Interviewer: The target is the STAS domain-containing protein from Actinocrinis, and the binder is an 81-residue minibinder.

Target sequence: MSGSTRKDTLVLTTTNEPPGLSVSGVLDIPDVDAFSLALHEAATRVEGNVSVDLSGLRAACAEGLLAMVNAARRLASEDRQLIARSLSTPQRQLLKLAGWDRAPGLVVAE
Starting binder sequence: NSNEEIKVLNKLKIKDENGDDLYIYLEEVFDKDTGKISYYVDIYDEDGDLEWFVSLNKKSSDEFYEKIEEAQKEEEKKEKQ

Folding the sequences together gives this model.
Amino acid sequence: MSGSTRKDTLVLTTTNEPPGLSVSGVLDIPDVDAFSLALHEAATRVEGNVSVDLSGLRAACAEGLLAMVNAARRLASEDRQLIARSLSTPQRQLLKLAGWDRAPGLVVAE
Amino acid sequence: NSNEEIKVLNKLKIKDENGDDLYIYLEEVFDKDTGKISYYVDIYDEDGDLEWFVSLNKKSSDEFYEKIEEAQKEEEKKEKQ
Repeated sequence: MSGSTRKDTLVLTTTNEPPGLSVSGVLDIPDVDAFSLALHEAATRVEGNVSVDLSGLRAACAEGLLAMVNAARRLASEDRQLIARSLSTPQRQLLKLAGWDRAPGLVVAE
Repeated sequence: NSNEEIKVLNKLKIKDENGDDLYIYLEEVFDKDTGKISYYVDIYDEDGDLEWFVSLNKKSSDEFYEKIEEAQKEEEKKEKQ
């Protein structure tokens, strides 16, 4: 049931401890290219794993979540991981339904 | 919203890691003002509160439809065993 407005501003913040990205707001289709770029930049800024803090993510599009999954796959080819942090239980169950929780390089942290 | 028509394309009830019920709905939303069709997968808790939603394009909606069908079949299989 979705009778309300589902638009909000996406805010992407570079993090350093752990290195990666913090995501807040709504990740909608127009934001996917910016999100993909931010993930790539985070991955090139460091040599190790990339942490993505999702505690502020209130809504997403499938394309945006897949951008994160694809970033994890690319990191896996370099023996690195994308660590998706602070997902709620419903969010983790949705990734499991989609089969994305098992993607190469993706670690879903509680 | 009286300017939207919502059709539930598929649904699923699952248990979370704590044993609580979660309800997943795949929805088609028609905006009467613009004529646009949007797709969403929504997750509600057992109290009926919306916990999360993900917007989908048509391709992703079709893929989630199939994922929900697969999950329904797995749940049915468990109950019969």

Designer: Every structure here is a computed model, and every effect on binding is a computational estimate taken from how a structure prediction model rates the interface; nothing has been measured.

Interviewer: Take the first mutant, E17N. What is the glutamate doing before it changes?

Designer: E17 sits in a loop after the binder's first strand, where its negative charge forms a salt bridge with the target's R92. The mutation is predicted to be deleterious, so the starting design stays the incumbent. N17 makes only slight contact with the target's Q93. Asparagine is polar but uncharged, so the likely loss is the charge pairing with R92.

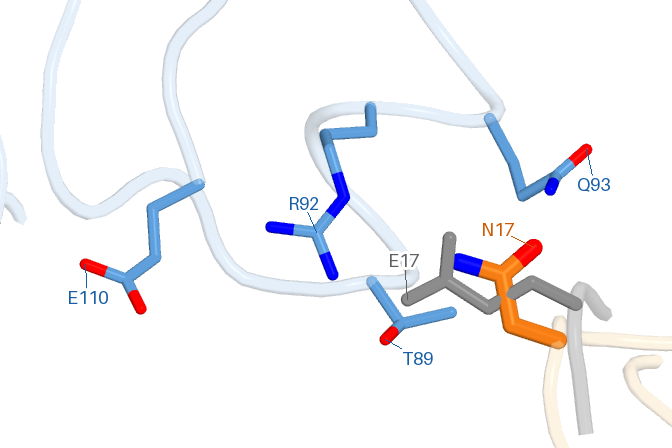
Close-up of E17N, with the old side chain in gray, the new one in orange and the target's T89, R92, Q93 and E110 in blue. Here and below, any dashes link polar atoms that lie close in one sampled model; the text counts only contacts that most of the models share.

Interviewer: The next mutant has four mutations: E17R, E27M, E51D and L56I. What do those residues touch in the incumbent?

Designer: E17 has its salt bridge with R92. E27, on strand 2, has no steady contact. On strand 4, E51 packs against the target's P90 and L56 against its A62. Predicted affinity falls sharply, and the incumbent stands. R17 now lies near R92, like charge facing like, although it also pairs with the target's E110. M27 only grazes M1, while D51 and I56 keep their predecessors' contacts. Elsewhere the binder's V54, N57 and F64 each lose a contact. Repulsion at position 17 is a plausible contributor, but four mutations arrive together and the blame can't be divided.

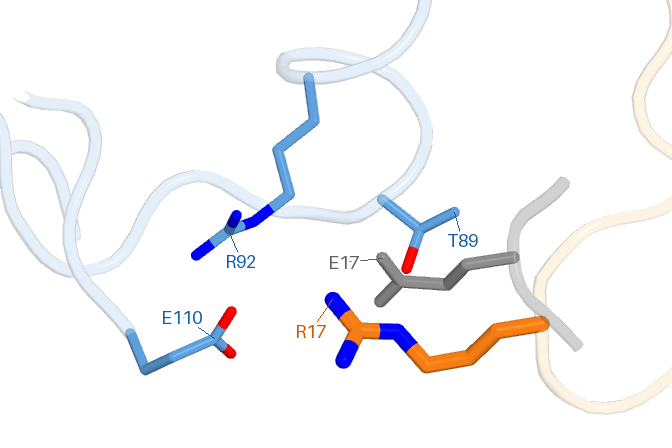
Close-up of E17R beside the target's T89, R92 and E110.

Interviewer: Now L22I, a single mutation on strand 2. What does the leucine contact?

Designer: L22 packs against Q93, on the target's helix. This small change of shape is predicted to be advantageous, so I22 joins the incumbent. The isoleucine still packs on Q93, and the binder's D16 now reaches Q93 too. Against that, I14 loses its contact with Q93, and W52 loses a hydrogen bond to the backbone of R58. The contacts go both ways, so they don't really explain the gain. Leucine and isoleucine are equally greasy and similar in size, which leaves only a subtle difference in fit as a guess.

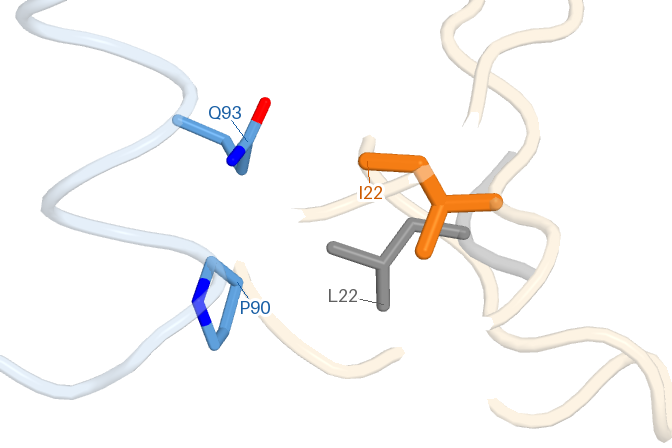
Close-up of L22I beside the target's P90 and Q93.

Interviewer: The following mutant combines N1S, E51Q, W52F and F53W. What is there beforehand?

Designer: N1, in the loop at the start of the chain, touches nothing steadily. The other three are neighbors on strand 4. E51 packs on P90. W52 covers a broad patch of the target: L57, R58, A59, A60, P90 and Q91. F53 makes only light contact with A59 and A60. Predicted binding is improved, and all four mutations carry forward.

F52 keeps L57, R58, A59 and Q91 and adds L94. W53 packs on R6, V26 and A59, and its backbone pairs with that of A60. Q51 stays on P90, and S1 still has no steady contact. The binder's E4 also gains hydrogen bonds to S2 and to the backbone of G3. A likely reason is that the large tryptophan finds more surface to cover at 53 than the phenylalanine did, but the four mutations are not separated.

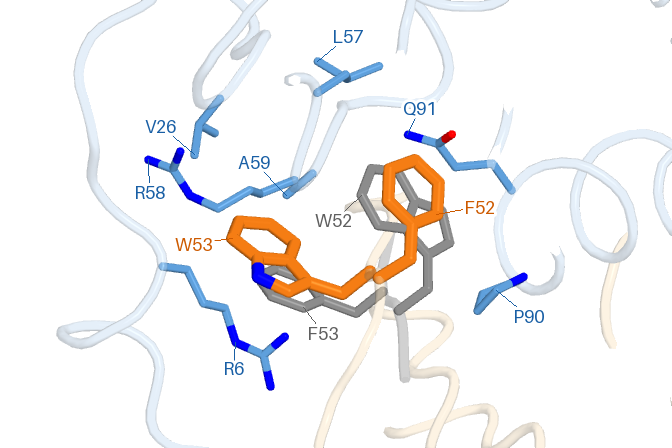
Close-up of W52F and F53W beside the target's R6, V26, L57, R58, A59, P90 and Q91.

Interviewer: Next come E27R, V54S, F64I and I68A together. What do they replace?

Designer: In the new incumbent, E27 has a salt bridge with the target's R6. V54, on strand 4, is buried among C61, A62, L65 and L94. On the binder's helix, F64 packs against L94, L97, A98 and W100, and I68 against L97. The mutant is predicted to be very damaging and is dropped. The model no longer places the binder with any confidence, so there are no new contacts to read. Three of the mutations shrink or polarize greasy contacts, and the fourth puts a positive charge where a negative one paired with R6. Any of these could hurt, and the result doesn't say which matters most.

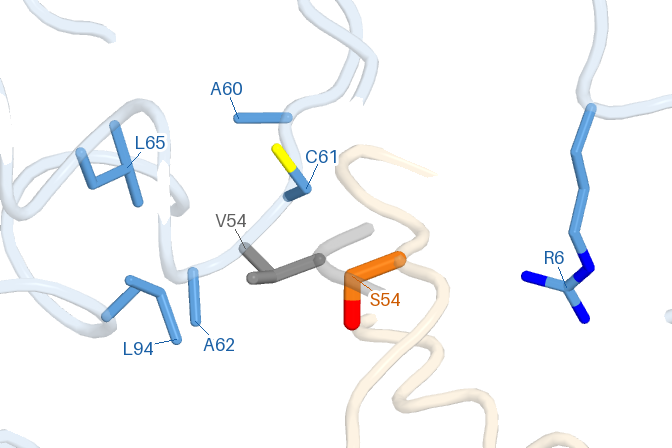
Close-up of V54S, with the variant laid onto the earlier design's pose, beside the target's R6, A60, C61, A62, L65 and L94.

Interviewer: F52Y is a single mutation. What would the tyrosine inherit?

Designer: A central spot on strand 4, where F52 packs on L57, R58, A59, Q91 and L94. The mutation is predicted to be neutral, and the incumbent keeps its phenylalanine. Y52 holds on to R58, A59, Q91 and L94, swapping L57 for P90, while E4 loses its hydrogen bond to S2. Tyrosine keeps the aromatic ring, which probably explains why so little changes.

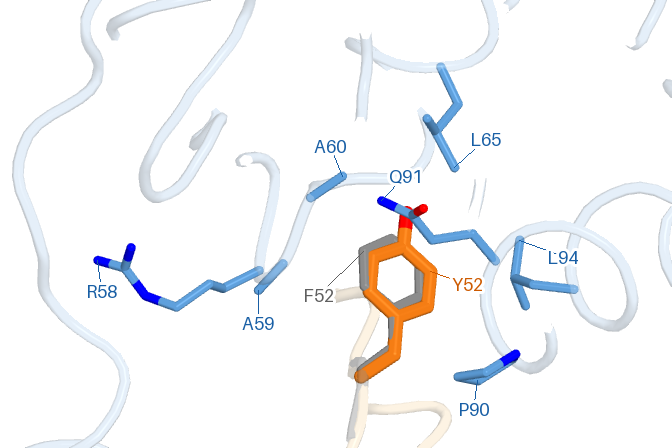
Close-up of F52Y beside the target's R58, A59, A60, L65, P90, Q91 and L94.

Interviewer: And E27Q, on strand 2?

Designer: E27 makes the salt bridge with R6, and glutamine has nearly the same size without the charge. Predicted binding is essentially unchanged, so E27 stays. Q27 gives up the salt bridge and makes a hydrogen bond to the backbone of the target's M1 instead. One polar contact seems to make up for the other.

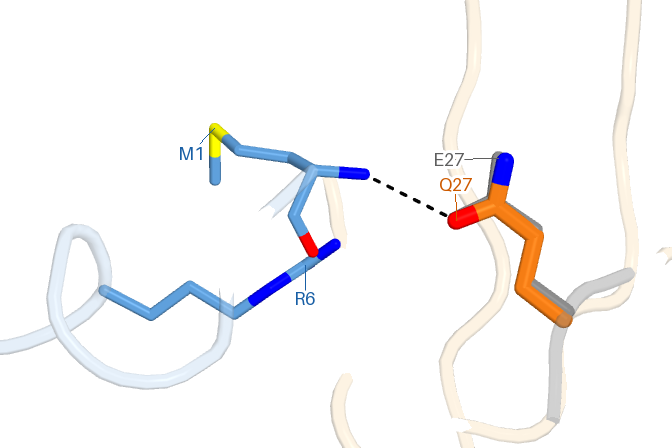
Close-up of E27Q beside the target's M1 and R6.

Interviewer: The next mutant pairs L50K with S55V. Where do those sit?

Designer: L50 is in the loop leading into strand 4 and packs on M1. S55, within that strand, pairs backbone to backbone with A60 and A62 and packs on C61. Predicted affinity falls a long way, and the incumbent holds. V55 shows the same contacts as the serine. K50, however, puts a positive charge near R6, and E27 loses its salt bridge with that arginine, as E4 loses its contacts with S2. Charge repulsion around R6 is the more visible problem, though the valine can't be cleared while the two mutations come as a pair.

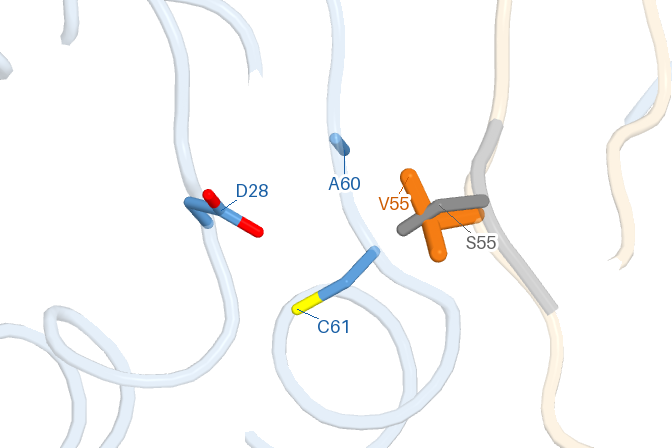
Close-up of S55V beside the target's D28, A60 and C61.

Interviewer: Back to position 52, this time with F52L alone. What is at stake?

Designer: The same aromatic contacts with L57, R58, A59, Q91 and L94. Here the mutation is predicted to be severely deleterious, and F52 remains. The binder shifts in its modelled pose. L52 packs on A60, L65 and L94, Q51 forms new hydrogen bonds with A60 and S88, and E17 finds a salt bridge with K96, but E4 loses all its contacts with S2 and G3. Leucine is greasy but has no ring, so it probably can't cover the same surface as phenylalanine or tyrosine.

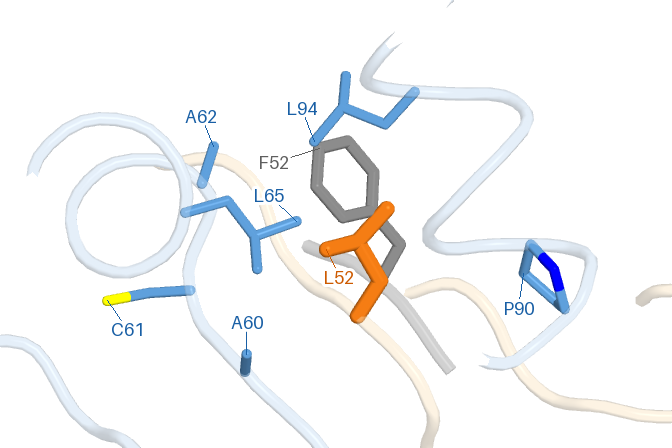
Close-up of F52L, with the old binder laid onto the new pose, beside the target's A60, C61, A62, L65, P90 and L94.

Interviewer: Then F52Y returns, now joined by Y40L. What does Y40 do?

Designer: Y40, on strand 3, packs against the target's R6, while F52 has its usual contacts. Predicted binding is strongly reduced, and the incumbent is kept. L40 has no steady contact with the target. Y52 still packs on R58, A59, Q91 and L94, but E4 loses its grip on S2 and G3. Since F52Y is neutral by itself, suspicion falls on Y40L, probably through the lost aromatic contact with R6. An interplay between the two mutations can't be excluded.

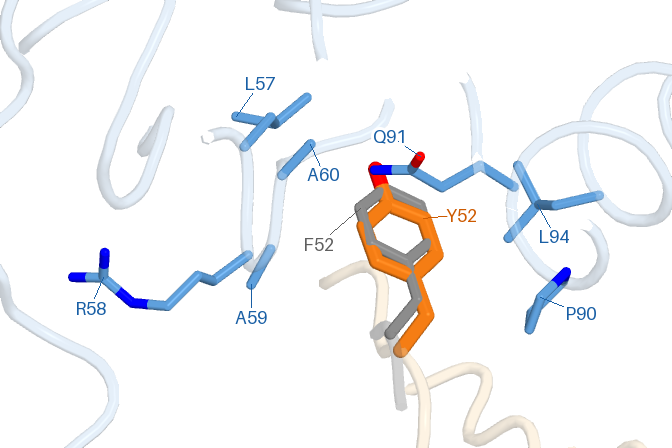
Close-up of F52Y beside the target's L57, R58, A59, A60, P90, Q91 and L94.

Interviewer: K67L puts a greasy residue on the binder's helix. What does the lysine touch?

Designer: K67 packs against L97 on the target's helix. Swapping it for leucine is predicted to be highly damaging, so the lysine stays. L67 still packs on L97, so its own contact doesn't explain the drop. The visible change is next door, where F64 loses L94 and W100. The mutation may disturb how that phenylalanine settles, but the contacts give no firmer reason.

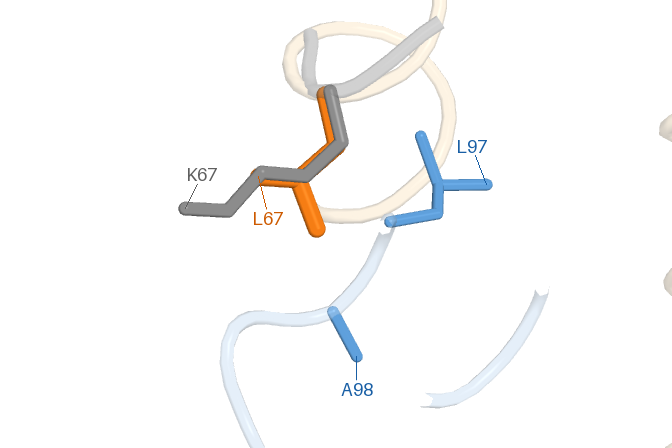
Close-up of K67L beside the target's L97 and A98.

Interviewer: What about I14T, on strand 1?

Designer: I14 packs on Q93, and threonine is smaller and more polar. The mutation is predicted to be tolerated, with no real change either way, and I14 is retained. T14 has no steady contact. Around it, I22 packs on Q93, F52 adds P90, and E27 gains a hydrogen bond to the backbone of M1. Those gains may offset the lost contact, which suggests that I14 carries little of the interface.

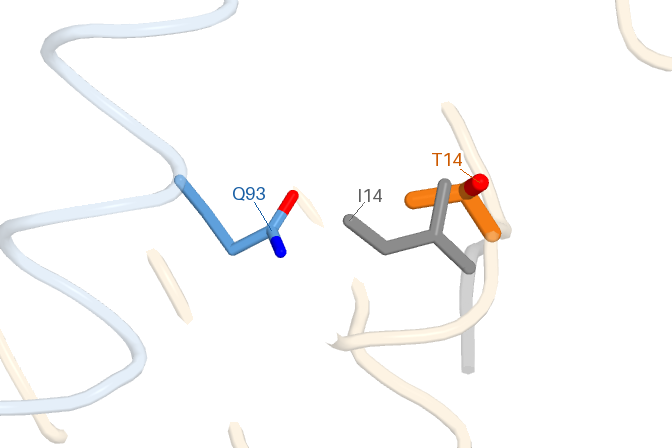
Close-up of I14T beside the target's Q93.

Interviewer: The next mutant has E4D, Y44Q, F52A and A71M. What are the old contacts?

Designer: E4, on strand 1, hydrogen-bonds to S2 and to the backbone of G3. Y44, on strand 3, grazes M1. F52 has its broad aromatic patch, and A71, on the helix, brushes L97. Predicted affinity falls clearly, and the incumbent survives. D4 loses touch with the target, Q44 makes only slight contact with P90, and A52 keeps just Q91 and L94. M71 does pack on L97. The pose shifts as well, and E27 loses its salt bridge with R6. Losing the ring at 52 is a likely part of the cost, and the shorter acid at 4 may be another, but the mutations aren't tested apart.

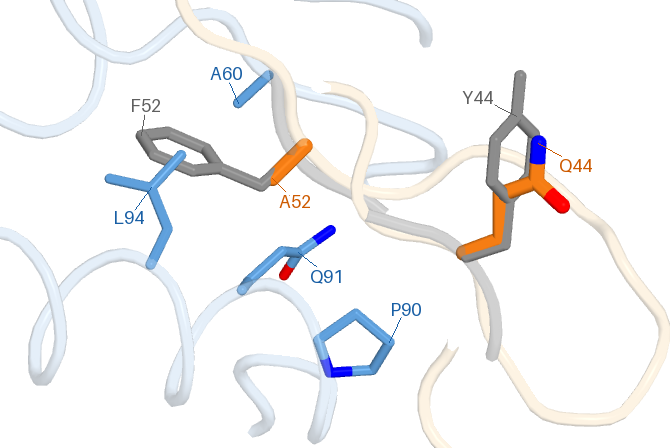
Close-up of F52A and Y44Q, with the old binder laid onto the new pose, beside the target's A60, P90, Q91 and L94.

Interviewer: Now D16E with I22L, so position 22 goes back to leucine. What do the two residues touch first?

Designer: D16, on strand 1, packs on T89, and I22, on strand 2, makes light contact with T89 and Q93. Together the mutations are predicted to be beneficial, and both enter the incumbent. E16 still packs on T89 and adds a hydrogen bond to Q93. L22 packs on T89, P90 and Q93. Glutamate is longer than aspartate with the same charge, which probably helps it reach Q93. The leucine's share is unclear, particularly as isoleucine was favored over it in an earlier background.

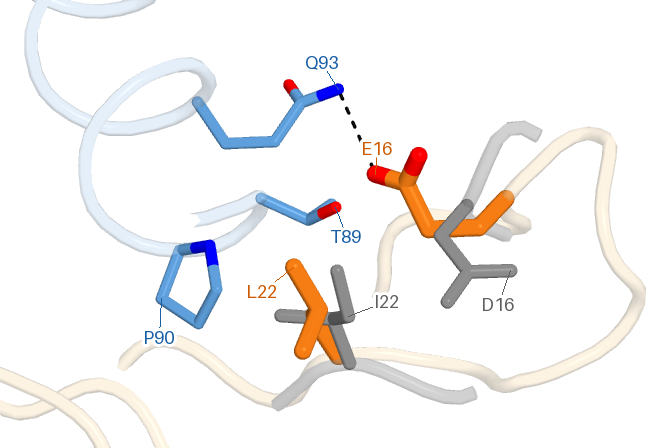
Close-up of I22L and D16E beside the target's T89, P90 and Q93.

Interviewer: Four more come together: E16S, V41F, Y44W and S55W. What do they displace?

Designer: E16 has its contacts with T89 and Q93. V41 and Y44, both on strand 3, only graze L94 and M1. S55 has its backbone pairing with A60 and A62 and sits against C61. The mutant is predicted to be profoundly deleterious and is rejected. The model finds no arrangement it trusts, so no new contacts can be described. A bulky tryptophan in place of the small S55 is a reasonable suspect, though the other three mutations share the doubt.

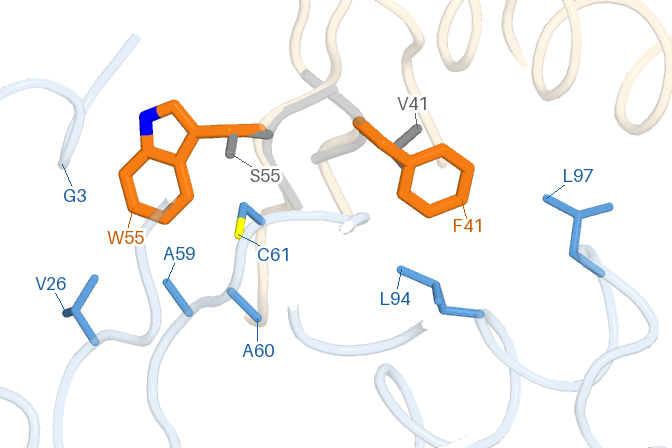
Close-up of S55W and V41F beside the target's G3, V26, A59, A60, C61, L94 and L97.

Interviewer: Position 55 also appears in the next mutant, S55T with I43P. What does I43 contribute?

Designer: I43, on strand 3, packs on P90 and L94, while S55 has its backbone pairing and its contact with C61. Predicted binding is greatly reduced, and the incumbent stays put. Curiously, P43 and T55 retain the contacts of the residues they replace. The losses are elsewhere: L22 leaves T89, W53 leaves V26, and E27 drops its salt bridge with R6. Proline lacks the backbone hydrogen that strands use for pairing, so I43P may strain the binder itself, but the pair isn't separated.

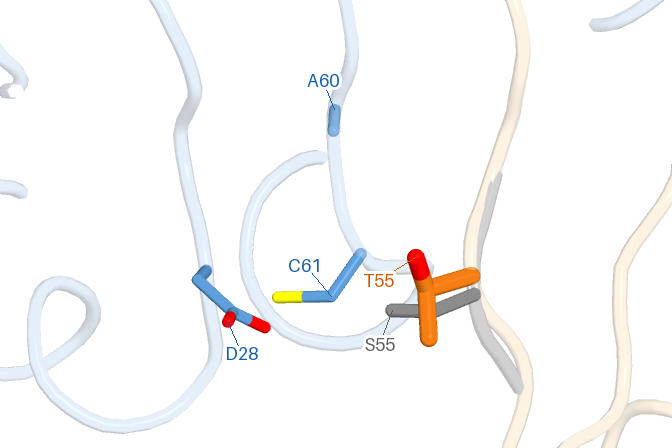
Close-up of S55T beside the target's D28, A60 and C61.

Interviewer: Next is L22V, Q51E, F52L and K67P. What do these four hold in place?

Designer: L22 packs on T89, P90 and Q93, Q51 on P90, F52 on its wide patch, and K67 on L97. Predicted affinity drops heavily, and none of the four is adopted. V22 keeps only P90, and L52 only Q91 and L94. E51 adds a hydrogen bond to S88, and P67 still touches L97. F52L is already very costly alone, so it probably accounts for much of this, leaving the other three mutations hard to judge.

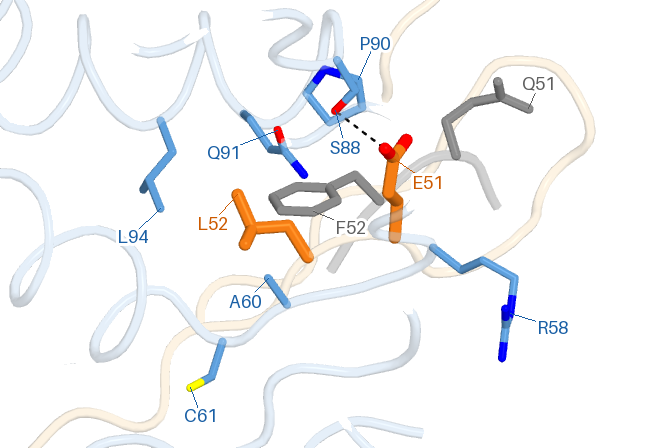
Close-up of F52L and Q51E beside the target's R58, A60, C61, S88, P90, Q91 and L94.

Interviewer: F52L also figures in the next one, with S1R, V41I and D42R. What do those partners do?

Designer: S1's backbone hydrogen-bonds to S2, V41 grazes L94, and D42, on strand 3, forms a salt bridge with R6. The mutant is predicted to be badly damaging, so the incumbent remains. R1 and R42 have no steady contacts, I41 is as peripheral as the valine, and L52 keeps P90, Q91 and L94. E27 also loses its salt bridge with R6. The missing ring at 52 is again a sufficient suspect, and trading an acid for an arginine near R6 probably doesn't help.

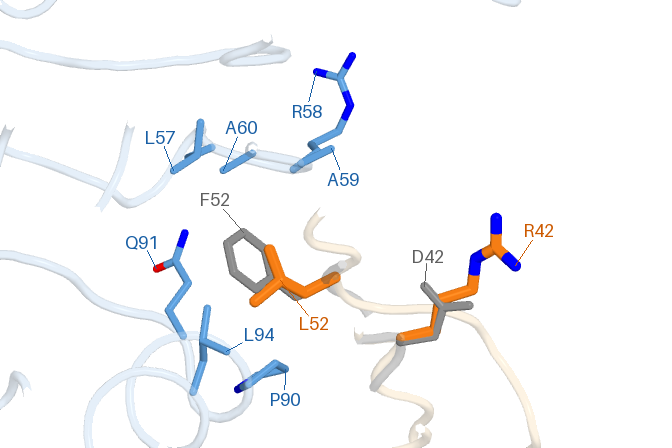
Close-up of F52L and D42R beside the target's L57, R58, A59, A60, P90, Q91 and L94.

Interviewer: And L22K, I24R, E27R and F52W?

Designer: L22 packs on T89, P90 and Q93, and I24, also on strand 2, on L97. E27 pairs with R6, and F52 covers its patch. The combination is predicted to be extremely deleterious, and the incumbent is unchanged. There is no trustworthy pose, hence no new contacts. Three positive charges replace two greasy residues and an acid, which is a likely cause. What tryptophan does at 52 in this background can't be told.

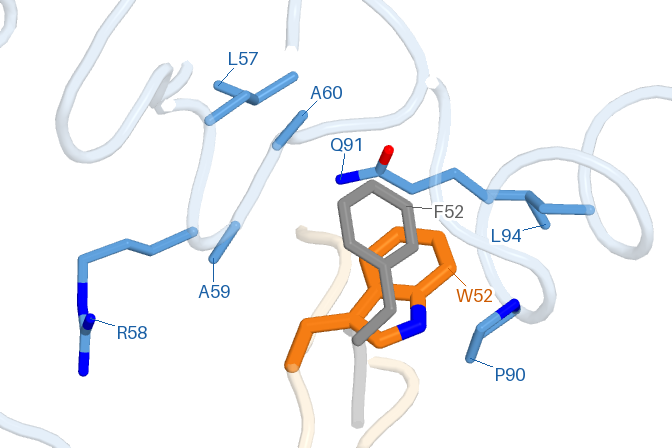
Close-up of F52W beside the target's L57, R58, A59, A60, P90, Q91 and L94.

Interviewer: That is the last mutant. Which design stands at the end?

Designer: The one that took up D16E and I22L. It differs from the start by N1S, D16E, E51Q, W52F and F53W, with position 22 back at its original leucine. Its predicted affinity is far above the starting design's, and its modelled interface is confident.

Final binder sequence: SSNEEIKVLNKLKIKEENGDDLYIYLEEVFDKDTGKISYYVDIYDEDGDLQFWVSLNKKSSDEFYEKIEEAQKEEEKKEKQ

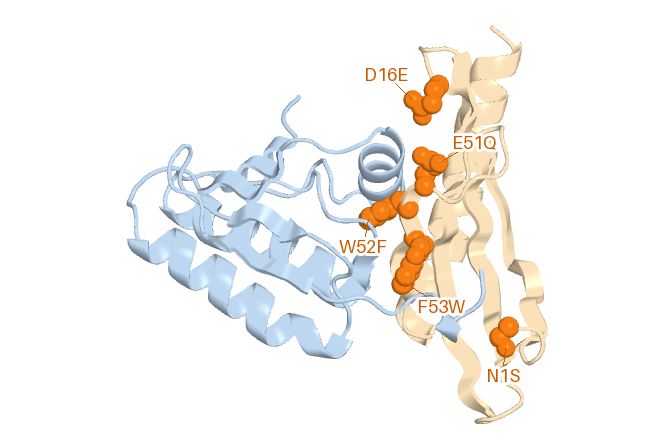
The whole final complex, with the target in pale blue, the binder in pale orange and the side chains that differ from the start as orange spheres.

Interviewer: So what does this target want from a binder?

Designer: The predictions favor an aromatic ring at 52, against L57, R58, A59, Q91 and L94. Phenylalanine and tyrosine serve about equally, leucine alone is very costly, and alanine appears only in a losing group. Tryptophan at 53 fits beside R6, V26 and A59, though its benefit is never isolated.

Around those, greasy side chains suit the target's greasy surface: V54 near C61, A62, L65 and L94; I24 and I68 on L97; F64 across L94, L97, A98 and W100. Position 22 wants a greasy residue too, but the choice between leucine and isoleucine depends on the background. I14 looks dispensable.

The target's R6 favors acids and an aromatic nearby, namely E27, D42 and Y40. E27 can become glutamine at no predicted cost, so that one salt bridge isn't essential. Added positive charge at 27, 42 or 50 appears only in mutants that do much worse, always in company. An acid at 17, close to R92, is better kept, since asparagine there lowers predicted binding. At 16, glutamate reaches Q93 and is probably preferable to aspartate.

S55 is best left small: valine, threonine and tryptophan all come in poor mutants, though never alone. K67 should stay, even though its contacts don't show why leucine is so costly. Proline at 43 or 67 is a risk, again seen only in combination.